# Fitting a nanobody to an AraC family regulator

How can one binder suit a surface where acidic side chains, exposed backbone and oily groups lie side by side? Covering hydrocarbon is usually favorable, but a polar group stripped of its water needs a new partner. This is the problem posed by a site on an AraC family transcriptional regulator from Cecembia.

Target sequence: MTDQDFLLASSTLSEFITGFLHFKGEFESPVQIPMYENSLCIGIPLGKPFDLYLGGNNLEEESIYIESFDKPYVINAQEGIHHIWVSGKISLVIPVFTTKGTDILLQNFVLHPNQNIYPLSRNGLPIFNLLVRKQLRAIQNDQEGLEIVEKEFARFFKKHSCEERVKSGNNNSEDFIFNN

Starting nanobody: QVQLVESGGGSVQAGGSLRLSCAASGYIDNIFNMGWFRQAPGKEREGVAALLIVVGYTYYADSVKGRFTVSLDNAKNTVYLQMNSLKPEDTALYYCAAKPATSSRSRYSSSSRYWGQGTQVTVSA

The predicted pose of the binder on its target:
Amino acid sequence: MTDQDFLLASSTLSEFITGFLHFKGEFESPVQIPMYENSLCIGIPLGKPFDLYLGGNNLEEESIYIESFDKPYVINAQEGIHHIWVSGKISLVIPVFTTKGTDILLQNFVLHPNQNIYPLSRNGLPIFNLLVRKQLRAIQNDQEGLEIVEKEFARFFKKHSCEERVKSGNNNSEDFIFNN
Amino acid sequence: QVQLVESGGGSVQAGGSLRLSCAASGYIDNIFNMGWFRQAPGKEREGVAALLIVVGYTYYADSVKGRFTVSLDNAKNTVYLQMNSLKPEDTALYYCAAKPATSSRSRYSSSSRYWGQGTQVTVSA
Repeated sequence: MTDQDFLLASSTLSEFITGFLHFKGEFESPVQIPMYENSLCIGIPLGKPFDLYLGGNNLEEESIYIESFDKPYVINAQEGIHHIWVSGKISLVIPVFTTKGTDILLQNFVLHPNQNIYPLSRNGLPIFNLLVRKQLRAIQNDQEGLEIVEKEFARFFKKHSCEERVKSGNNNSEDFIFNN
Repeated sequence: QVQLVESGGGSVQAGGSLRLSCAASGYIDNIFNMGWFRQAPGKEREGVAALLIVVGYTYYADSVKGRFTVSLDNAKNTVYLQMNSLKPEDTALYYCAAKPATSSRSRYSSSSRYWGQGTQVTVSA
């Protein structure tokens, strides 16, 4: 099993993000990341690249392999048992959004609903391109990476969270990453 | 700061069932993960089952999948381990564990778990 931590969001960000799940460890064989099936999340690697798979309850079933997972991706774990599996020396951050945070993301992201996994840069927002291309490549440790991730989401939500109505349209356990 | 009190251990015959309880008290608002570990005599402590509370996800060791179920009663701040189809190999001291979240203002280091005192489970052939 991965080593797991949860970093609570700062007070200015907590309206939109509950906190950041951080999965760590070193694994020769793939291990499953605990997350909901049928969820939409953002997976953010820290440090050295590692292997990531979308697969079923075991990897002998059909899987999608991302070699050297080295940048943020949108991950759409659809029905049909798409679980996240990782191997190597892993450090993976997954934000847990509030309902309000999810609504703002969905209003501002270009989603690709027929793709199980695609780079965050394809969401059409320049701020996350900057996150991918410059800041995370230069980090010396996970703490520095987490600070960058939190800071860039704070910048995003400050820009995009004006007085617009935020709807709590999703209200079940499938809400955990985008709809919580 | 956080106290964990296990109960429900005991002796049963192989194929039997037990339900462990872990009541959490104290400063529990920041607990994001609760679960069960076990230690048999002469062996290292191993993870059995856990609930990642922040997202409601349950997680099991391969040796117990399909036989054990972890659940949470939020109103009572109590985590349960339902153990079915028990085997002699399940004989161990079972510990409840809880892991607190960290904040960006304190530090980004890994948090330490809180541990209960343990409850004995003995499965006879």

Every structure and binding outcome here is a computed estimate, presumably reasonable but never measured. Residues are numbered sequentially along each chain, without an antibody numbering scheme. Each round edits the baseline, the best nanobody so far, and residues belong to the binder unless marked as the target's.

## CDR3 and its neighbors along the target's first strand

At the outset, the CDR3 loop runs beside target residues Asp3 to Leu8, with Phe32 of CDR1 close by. CDR2 reaches toward target Leu21, Pro34 and Tyr36.

What happens with Leu52→Phe, Thr102→Lys and Tyr108→Arg? The variant is predicted to bind worse. Lys102 gains a salt bridge to target Asp5, but Arg108 loses the tyrosine's packing and its hydrogen bond to target Glu150. Phe52 leaves target Leu21, and the whole nanobody shifts. A new charge pair evidently need not pay for disruption elsewhere.

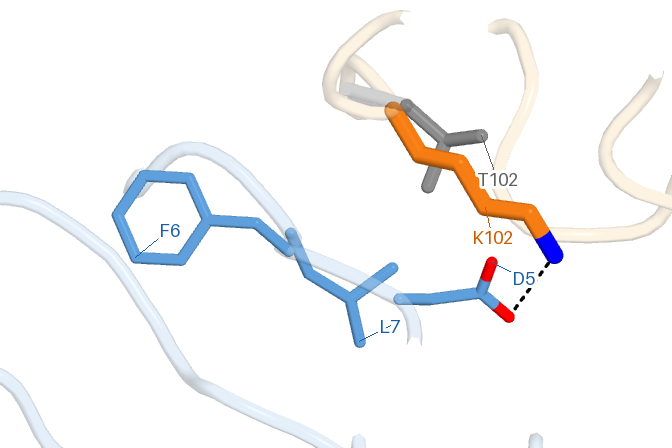
Thr102→Lys beside target Asp5, Phe6 and Leu7, with the old side chain gray, the new one orange and target residues blue. Each close-up shows one of several predicted models, with close polar atoms joined by dashes; only those that persist from model to model count as bonds in the text.

How do Tyr108→Gly, Ser110→Arg and Ser112→Pro fare? Predicted binding is far worse, and the nanobody cannot be placed reliably. The edits remove a ring that rests against the target and a serine that hydrogen-bonds to target Asp5. Glycine loosens a backbone while proline restricts it, so the loop may also change shape.

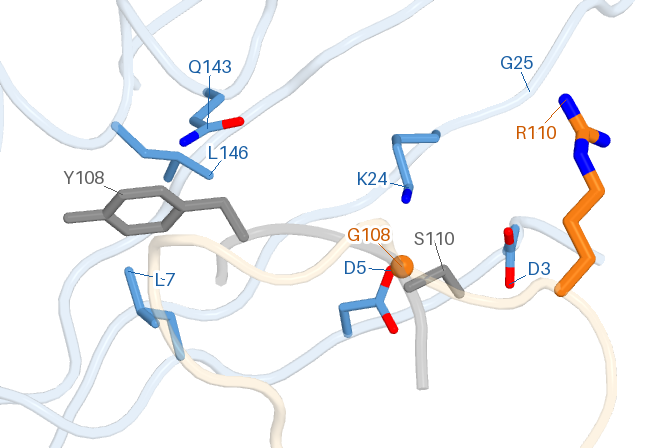
Ser110→Arg and Tyr108→Gly, overlaid on the baseline pose, near target Asp3, Asp5, Leu7 and Gln143.

What about Leu52→Phe with Ser103→Ala and Ser111→Thr? This design is expected to bind worse. Position 103 still only grazes the target, and position 111 keeps its backbone hydrogen bond to target Asp5. Phe52, however, trades target Leu21 for target Gln4 and Pro34, which lose their respective contacts with binder Asn33 and Tyr59. The larger ring may be crowding its neighbors.

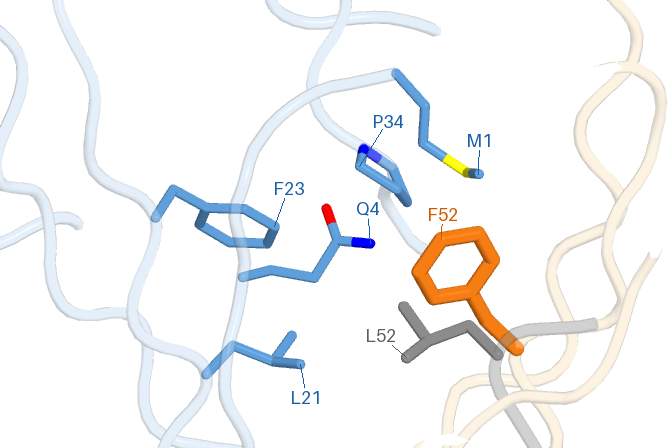
Leu52→Phe among target Gln4, Leu21, Phe23 and Pro34.

Where do Phe32→Tyr, Ser104→Ile and Ser111→Gly lead? They lead to worse predicted binding. Ile104 gains broad contact, including target Leu7, Phe20 and Leu146, and Tyr32 hydrogen-bonds to the target's backbone. Yet positions 110 and 111 both release target Asp5, and Asn33 releases target Gln4. Those polar losses may outweigh the added packing.

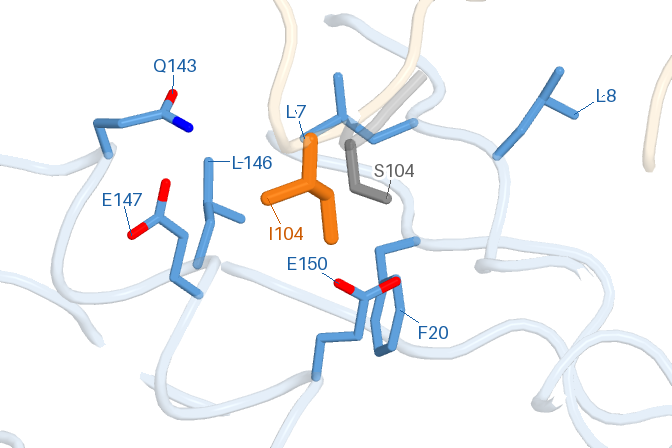
Ser104→Ile with target Leu7, Phe20, Gln143, Leu146 and Glu150.

What follows from Phe32→Gln, Tyr57→His and Thr102→Arg? The nanobody is predicted to bind far worse, with no dependable bound arrangement. In the baseline, Phe32 lies against target Gln4, Asp5 and Phe6, while Tyr57 covers target Pro34 and Met35. More polar replacements plausibly weaken both patches, though the long arginine could also contribute.

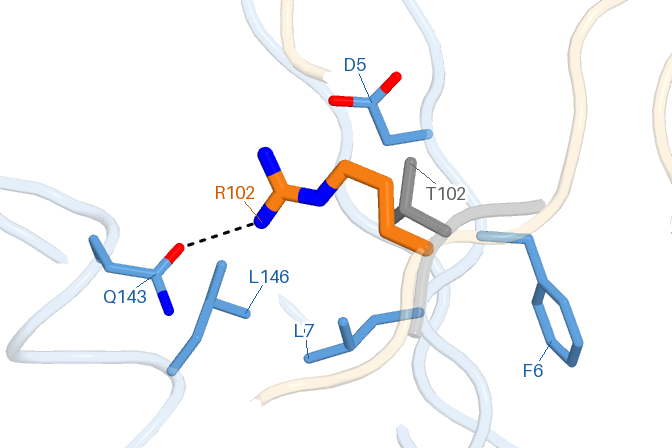
Thr102→Arg near target Asp5, Phe6 and Leu7.

How does the loop respond to Ala101→Val and Ser103→Val? Modelled binding becomes far worse, and the variant's position is uncertain. Ala101 fits its lone methyl group against target Phe6 and Leu8, whereas Ser103 only brushes the strand. Valine branches right beside the backbone and may be too wide here, even with hydrophobic neighbors.

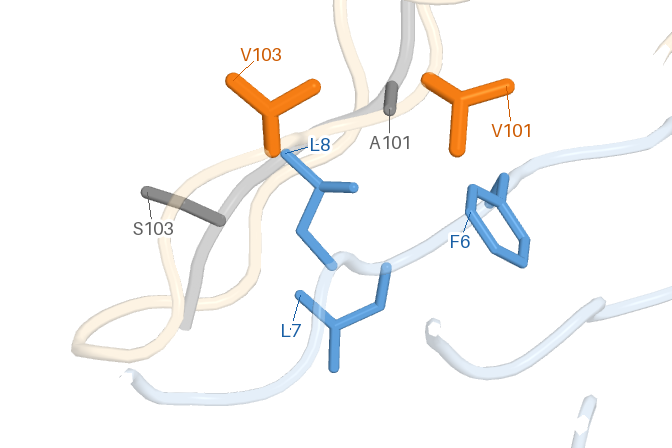
Ala101→Val and Ser103→Val, superimposed on the baseline pose, beside target Phe6, Leu7 and Leu8.

What do Thr102→Leu and Tyr108→Gly do together? The pair is predicted to bind better, and both edits enter the baseline. Leu102 keeps the backbone hydrogen bonds to target Phe6 and Leu8 while adding side-chain contact with target Asp5 and Leu7. Gly108 gives up nearly everything the tyrosine touches. Leucine against leucine is a plausible gain, although neither edit is tested alone.

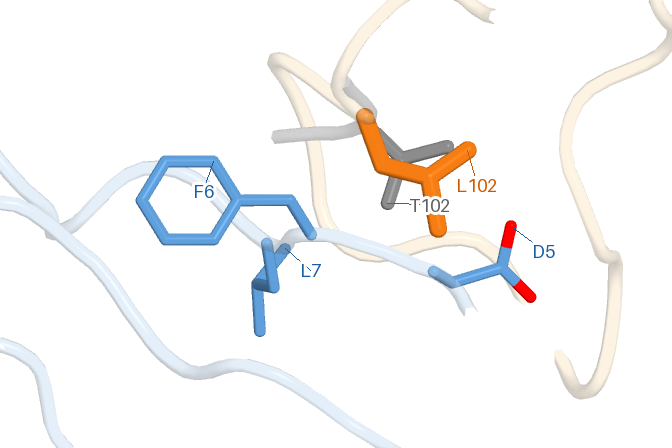
Thr102→Leu alongside target Asp5, Phe6 and Leu7.

## Around target Asp3, Asp5 and Phe6

What if Lys99→Gln accompanies the reversals Leu102→Thr and Gly108→Tyr? The prediction is far worse binding. Gln99 retains a hydrogen bond to the backbone of target Gln4 but loses the salt bridges to target Asp3 and Asp5, and the nanobody moves. This variant differs from the starting design only at position 99, so the size of the drop suggests that the positive charge matters.

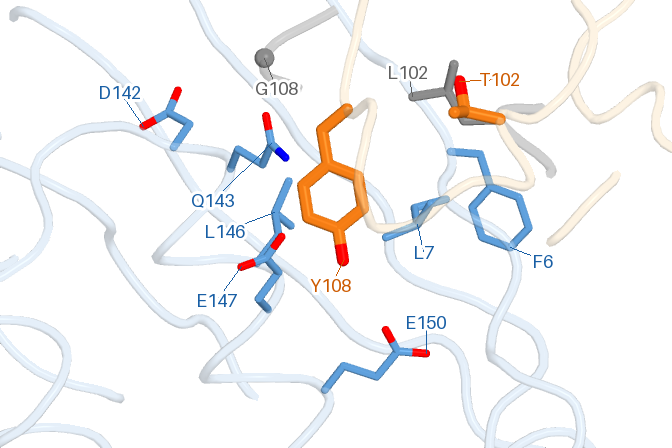
Leu102→Thr and Gly108→Tyr with target Phe6, Leu7, Gln143 and Glu150.

How does Val54→Ile paired with Lys99→Ala compare? It is expected to bind far worse than the baseline, and no trustworthy complex emerges. Alanine cannot replace lysine's bonds to the target's aspartates, which fits the previous round. Isoleucine also adds bulk where Val54 meets target Phe6 and Leu21, so the cause may be shared.

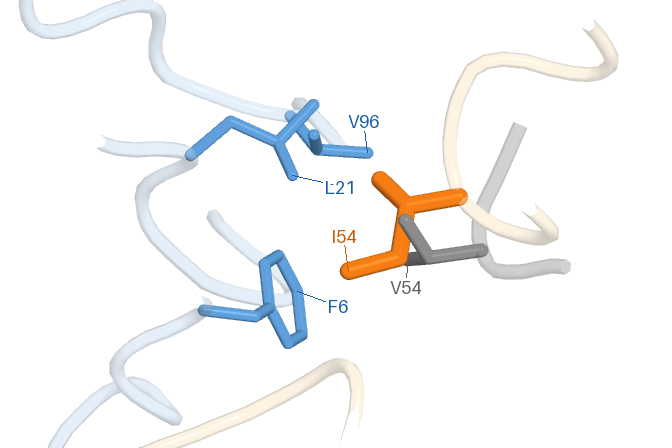
Val54→Ile, laid over the baseline pose, near target Phe6, Leu21 and Val96.

What comes of Phe32→Leu, Arg105→His and Ser106→Asn? Computed binding is far worse, leaving the placement unresolved. Arg105 has no lasting target partner in the baseline, and Ser106 bonds to target Gln143 through backbone. Suspicion therefore falls on position 32, where leucine remains oily but lacks the flat ring that meets target Phe6.

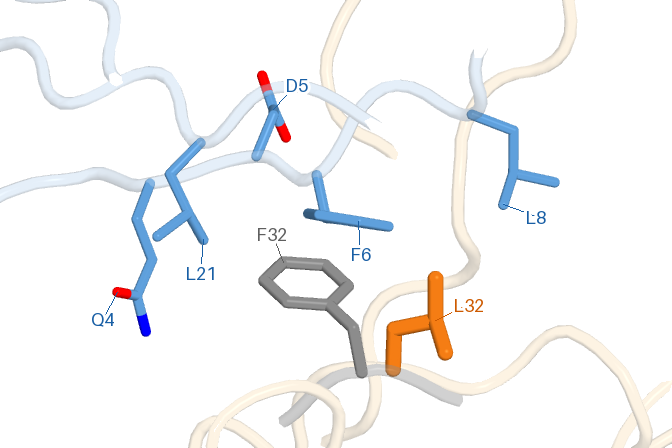
Phe32→Leu beside target Gln4, Asp5 and Phe6.

## CDR2 and the loops around it

What is the effect of Leu52→Pro, Tyr57→Ile and Ser106→Ala? The result is predicted to bind far worse. Ile57 finds target Phe23 and Ile33, but Pro52 makes no steady contact and Ala106 loses the bond to target Gln143. Tyr59 also lets go of target Gln4 and Pro34. Proline may distort CDR2, which would explain losses beyond its own position.

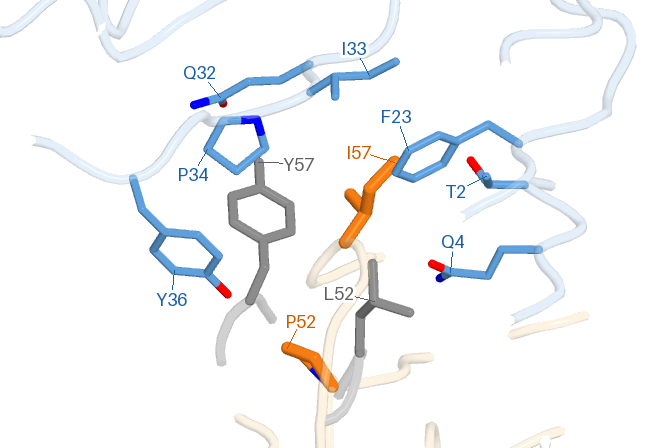
Tyr57→Ile and Leu52→Pro near target Gln4, Phe23, Ile33 and Pro34, with the old binder overlaid on the new pose.

And Leu52→Phe combined with Ser106→Tyr? Binding is modelled as worse. Phe52 exchanges target Leu21 for target Gln4, Tyr59 loses its hold on target Gln4 and Pro34, and Tyr106 finds no stable partner. Every variant with Phe52 separates Tyr59 from that proline, strengthening the case for crowding.

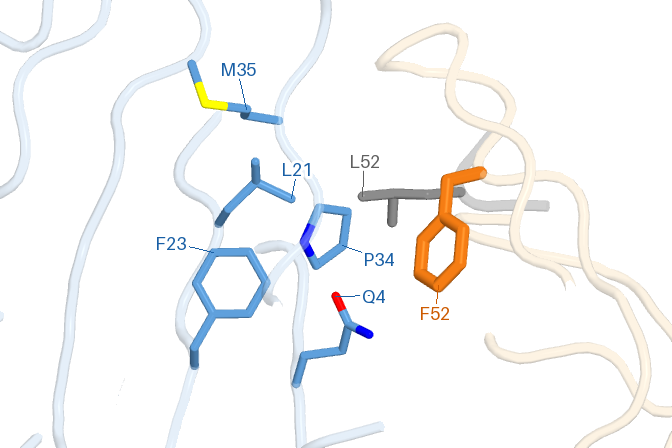
Leu52→Phe with target Gln4, Leu21, Pro34 and Met35.

How do Asn30→Ala, Leu52→Asn and Ser104→Thr turn out? Together they worsen predicted binding. Asn52 hydrogen-bonds to target Gln4 instead of touching target Leu21, Thr104 reaches target Ser10, and position 30 loses only a glancing contact. The nanobody settles differently, with Tyr59 again detached from target Gln4 and Pro34. The new hydrogen bond may merely displace an existing one.

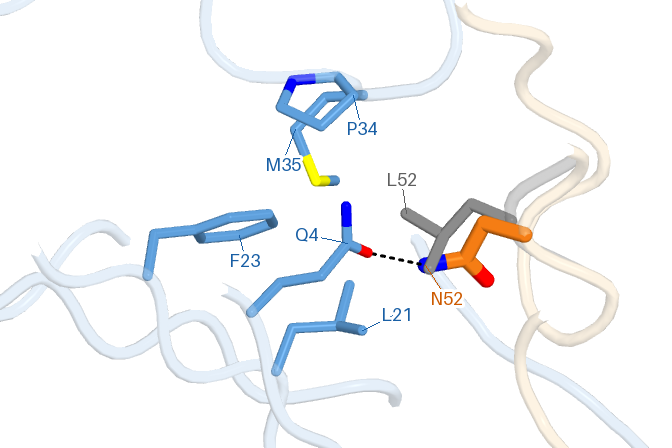
Leu52→Asn among target Gln4, Leu21, Phe23 and Pro34.

What happens on the adjoining loops with Phe32→Ile, Leu102→Asp and Arg107→Ile? This nanobody is predicted to bind far worse and has no clear position on the target. Asp102 would put negative charge beside target Asp5 while giving up leucine's contact with target Leu7. The ring at position 32 disappears too. Arg107 only skims target Gln143 in the baseline, so it has little contact to lose.

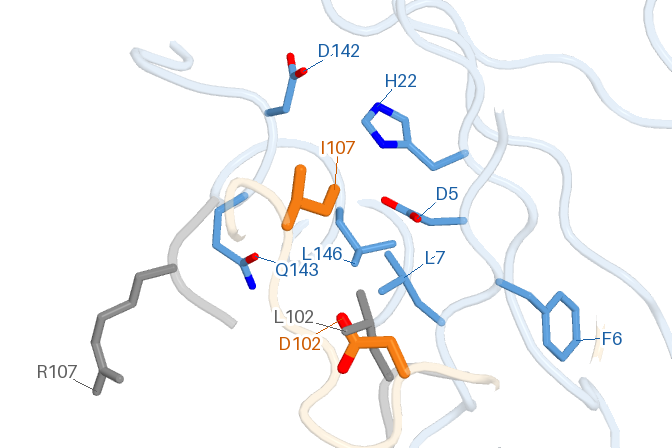
Leu102→Asp and Arg107→Ile near target Asp5, Leu7 and Gln143.

Where do Tyr57→Ile, Tyr59→Met and Ser104→Pro take the design? It is predicted to bind better, and all three edits join the baseline. The tyrosines' hydrogen bonds go, but Ile57 nestles against target Pro34, Tyr36 and Phe178, while flexible Met59 reaches target Met1, Gln4, Phe23, Ile33 and Pro34. Leu52 moves onto target Gln4 and Phe23, Val55 gains a backbone hydrogen bond to target Tyr36, and Pro104 touches target Ser10. The largely oily patch facing CDR2 seems to suit these slimmer side chains. Ile57 also appears in the Pro52 variant, so it is no guarantee by itself.

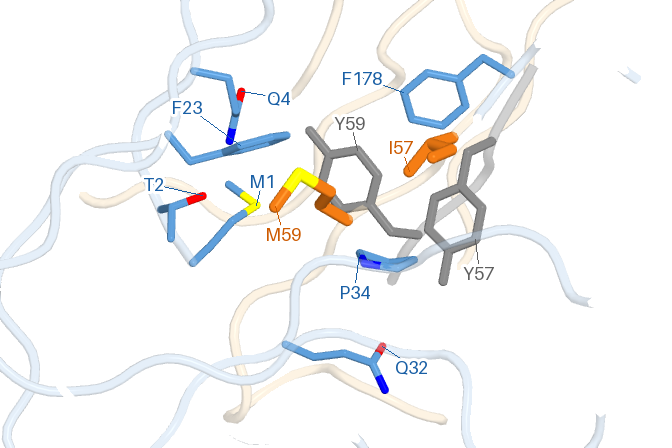
Tyr59→Met and Tyr57→Ile with target Met1, Gln4, Phe23, Pro34 and Phe178.

What about Asn33→Leu alongside Ile57→Tyr and Met59→Tyr? Predicted binding is worse. The tyrosines hydrogen-bond to target His83 and Gln4, but positions 52 and 59 lose target Phe23, and Arg113 loses a salt bridge to target Asp3. Leu33 touches target Gln4 without asparagine's hydrogen bond. Pro104 remains, which hints that the CDR2 edits contribute to the preceding gain, though Leu33 clouds the comparison.

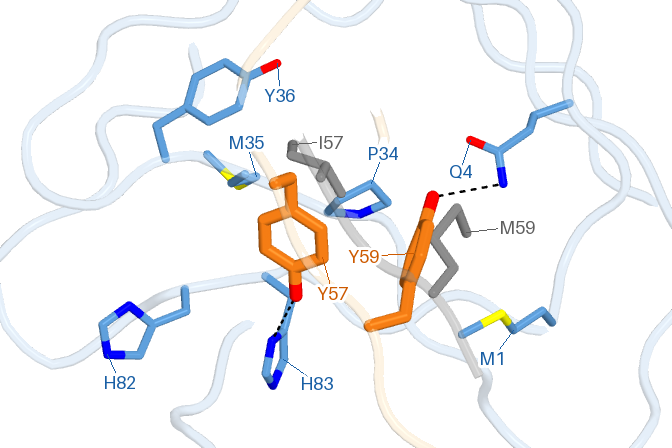
Met59→Tyr and Ile57→Tyr beside target Gln4, Pro34, Tyr36 and His83.

## The interface as a whole

The best design overall carries Tyr57→Ile, Tyr59→Met, Thr102→Leu, Ser104→Pro and Tyr108→Gly. It is predicted to bind better than the starting nanobody, with moderate confidence in the modelled interface.

Final sequence: QVQLVESGGGSVQAGGSLRLSCAASGYIDNIFNMGWFRQAPGKEREGVAALLIVVGITMYADSVKGRFTVSLDNAKNTVYLQMNSLKPEDTALYYCAAKPALSPRSRGSSSSRYWGQGTQVTVSA

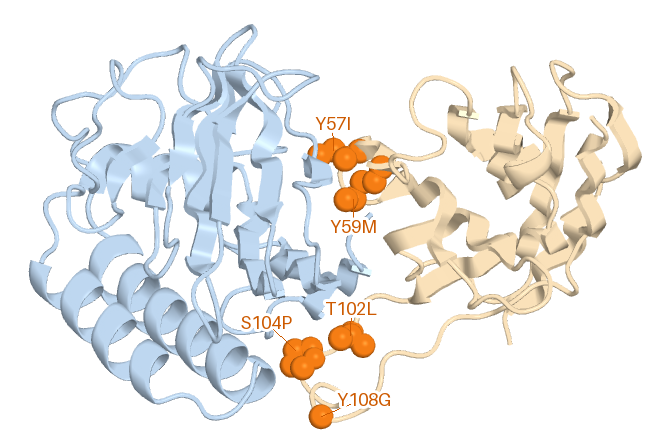
The final complex, with the target pale blue, the binder pale orange and side chains that differ from the start as orange spheres.

Because the edits come in groups, preferences at single positions remain inferences. Along the target's first strand, the predictions favor a positive Lys99 facing target Asp3 and Asp5, an aromatic Phe32 against target Phe6, and Asn33 as a polar partner for target Gln4. They also favor a small Ala101, followed by a Leu102 that covers target Leu7 while pairing with the strand's backbone. Position 108 can do without a large side chain.

In CDR2, the predictions favor medium-sized nonpolar residues, with Leu52, Val55, Ile57 and Met59 spread over target Leu21, Phe23, Ile33, Pro34 and Phe178. They argue against a ring, a proline or a polar amide at 52, replacing phenylalanine at 32, neutralizing 99, branching at 101 and 103 together, and placing a charge at 102.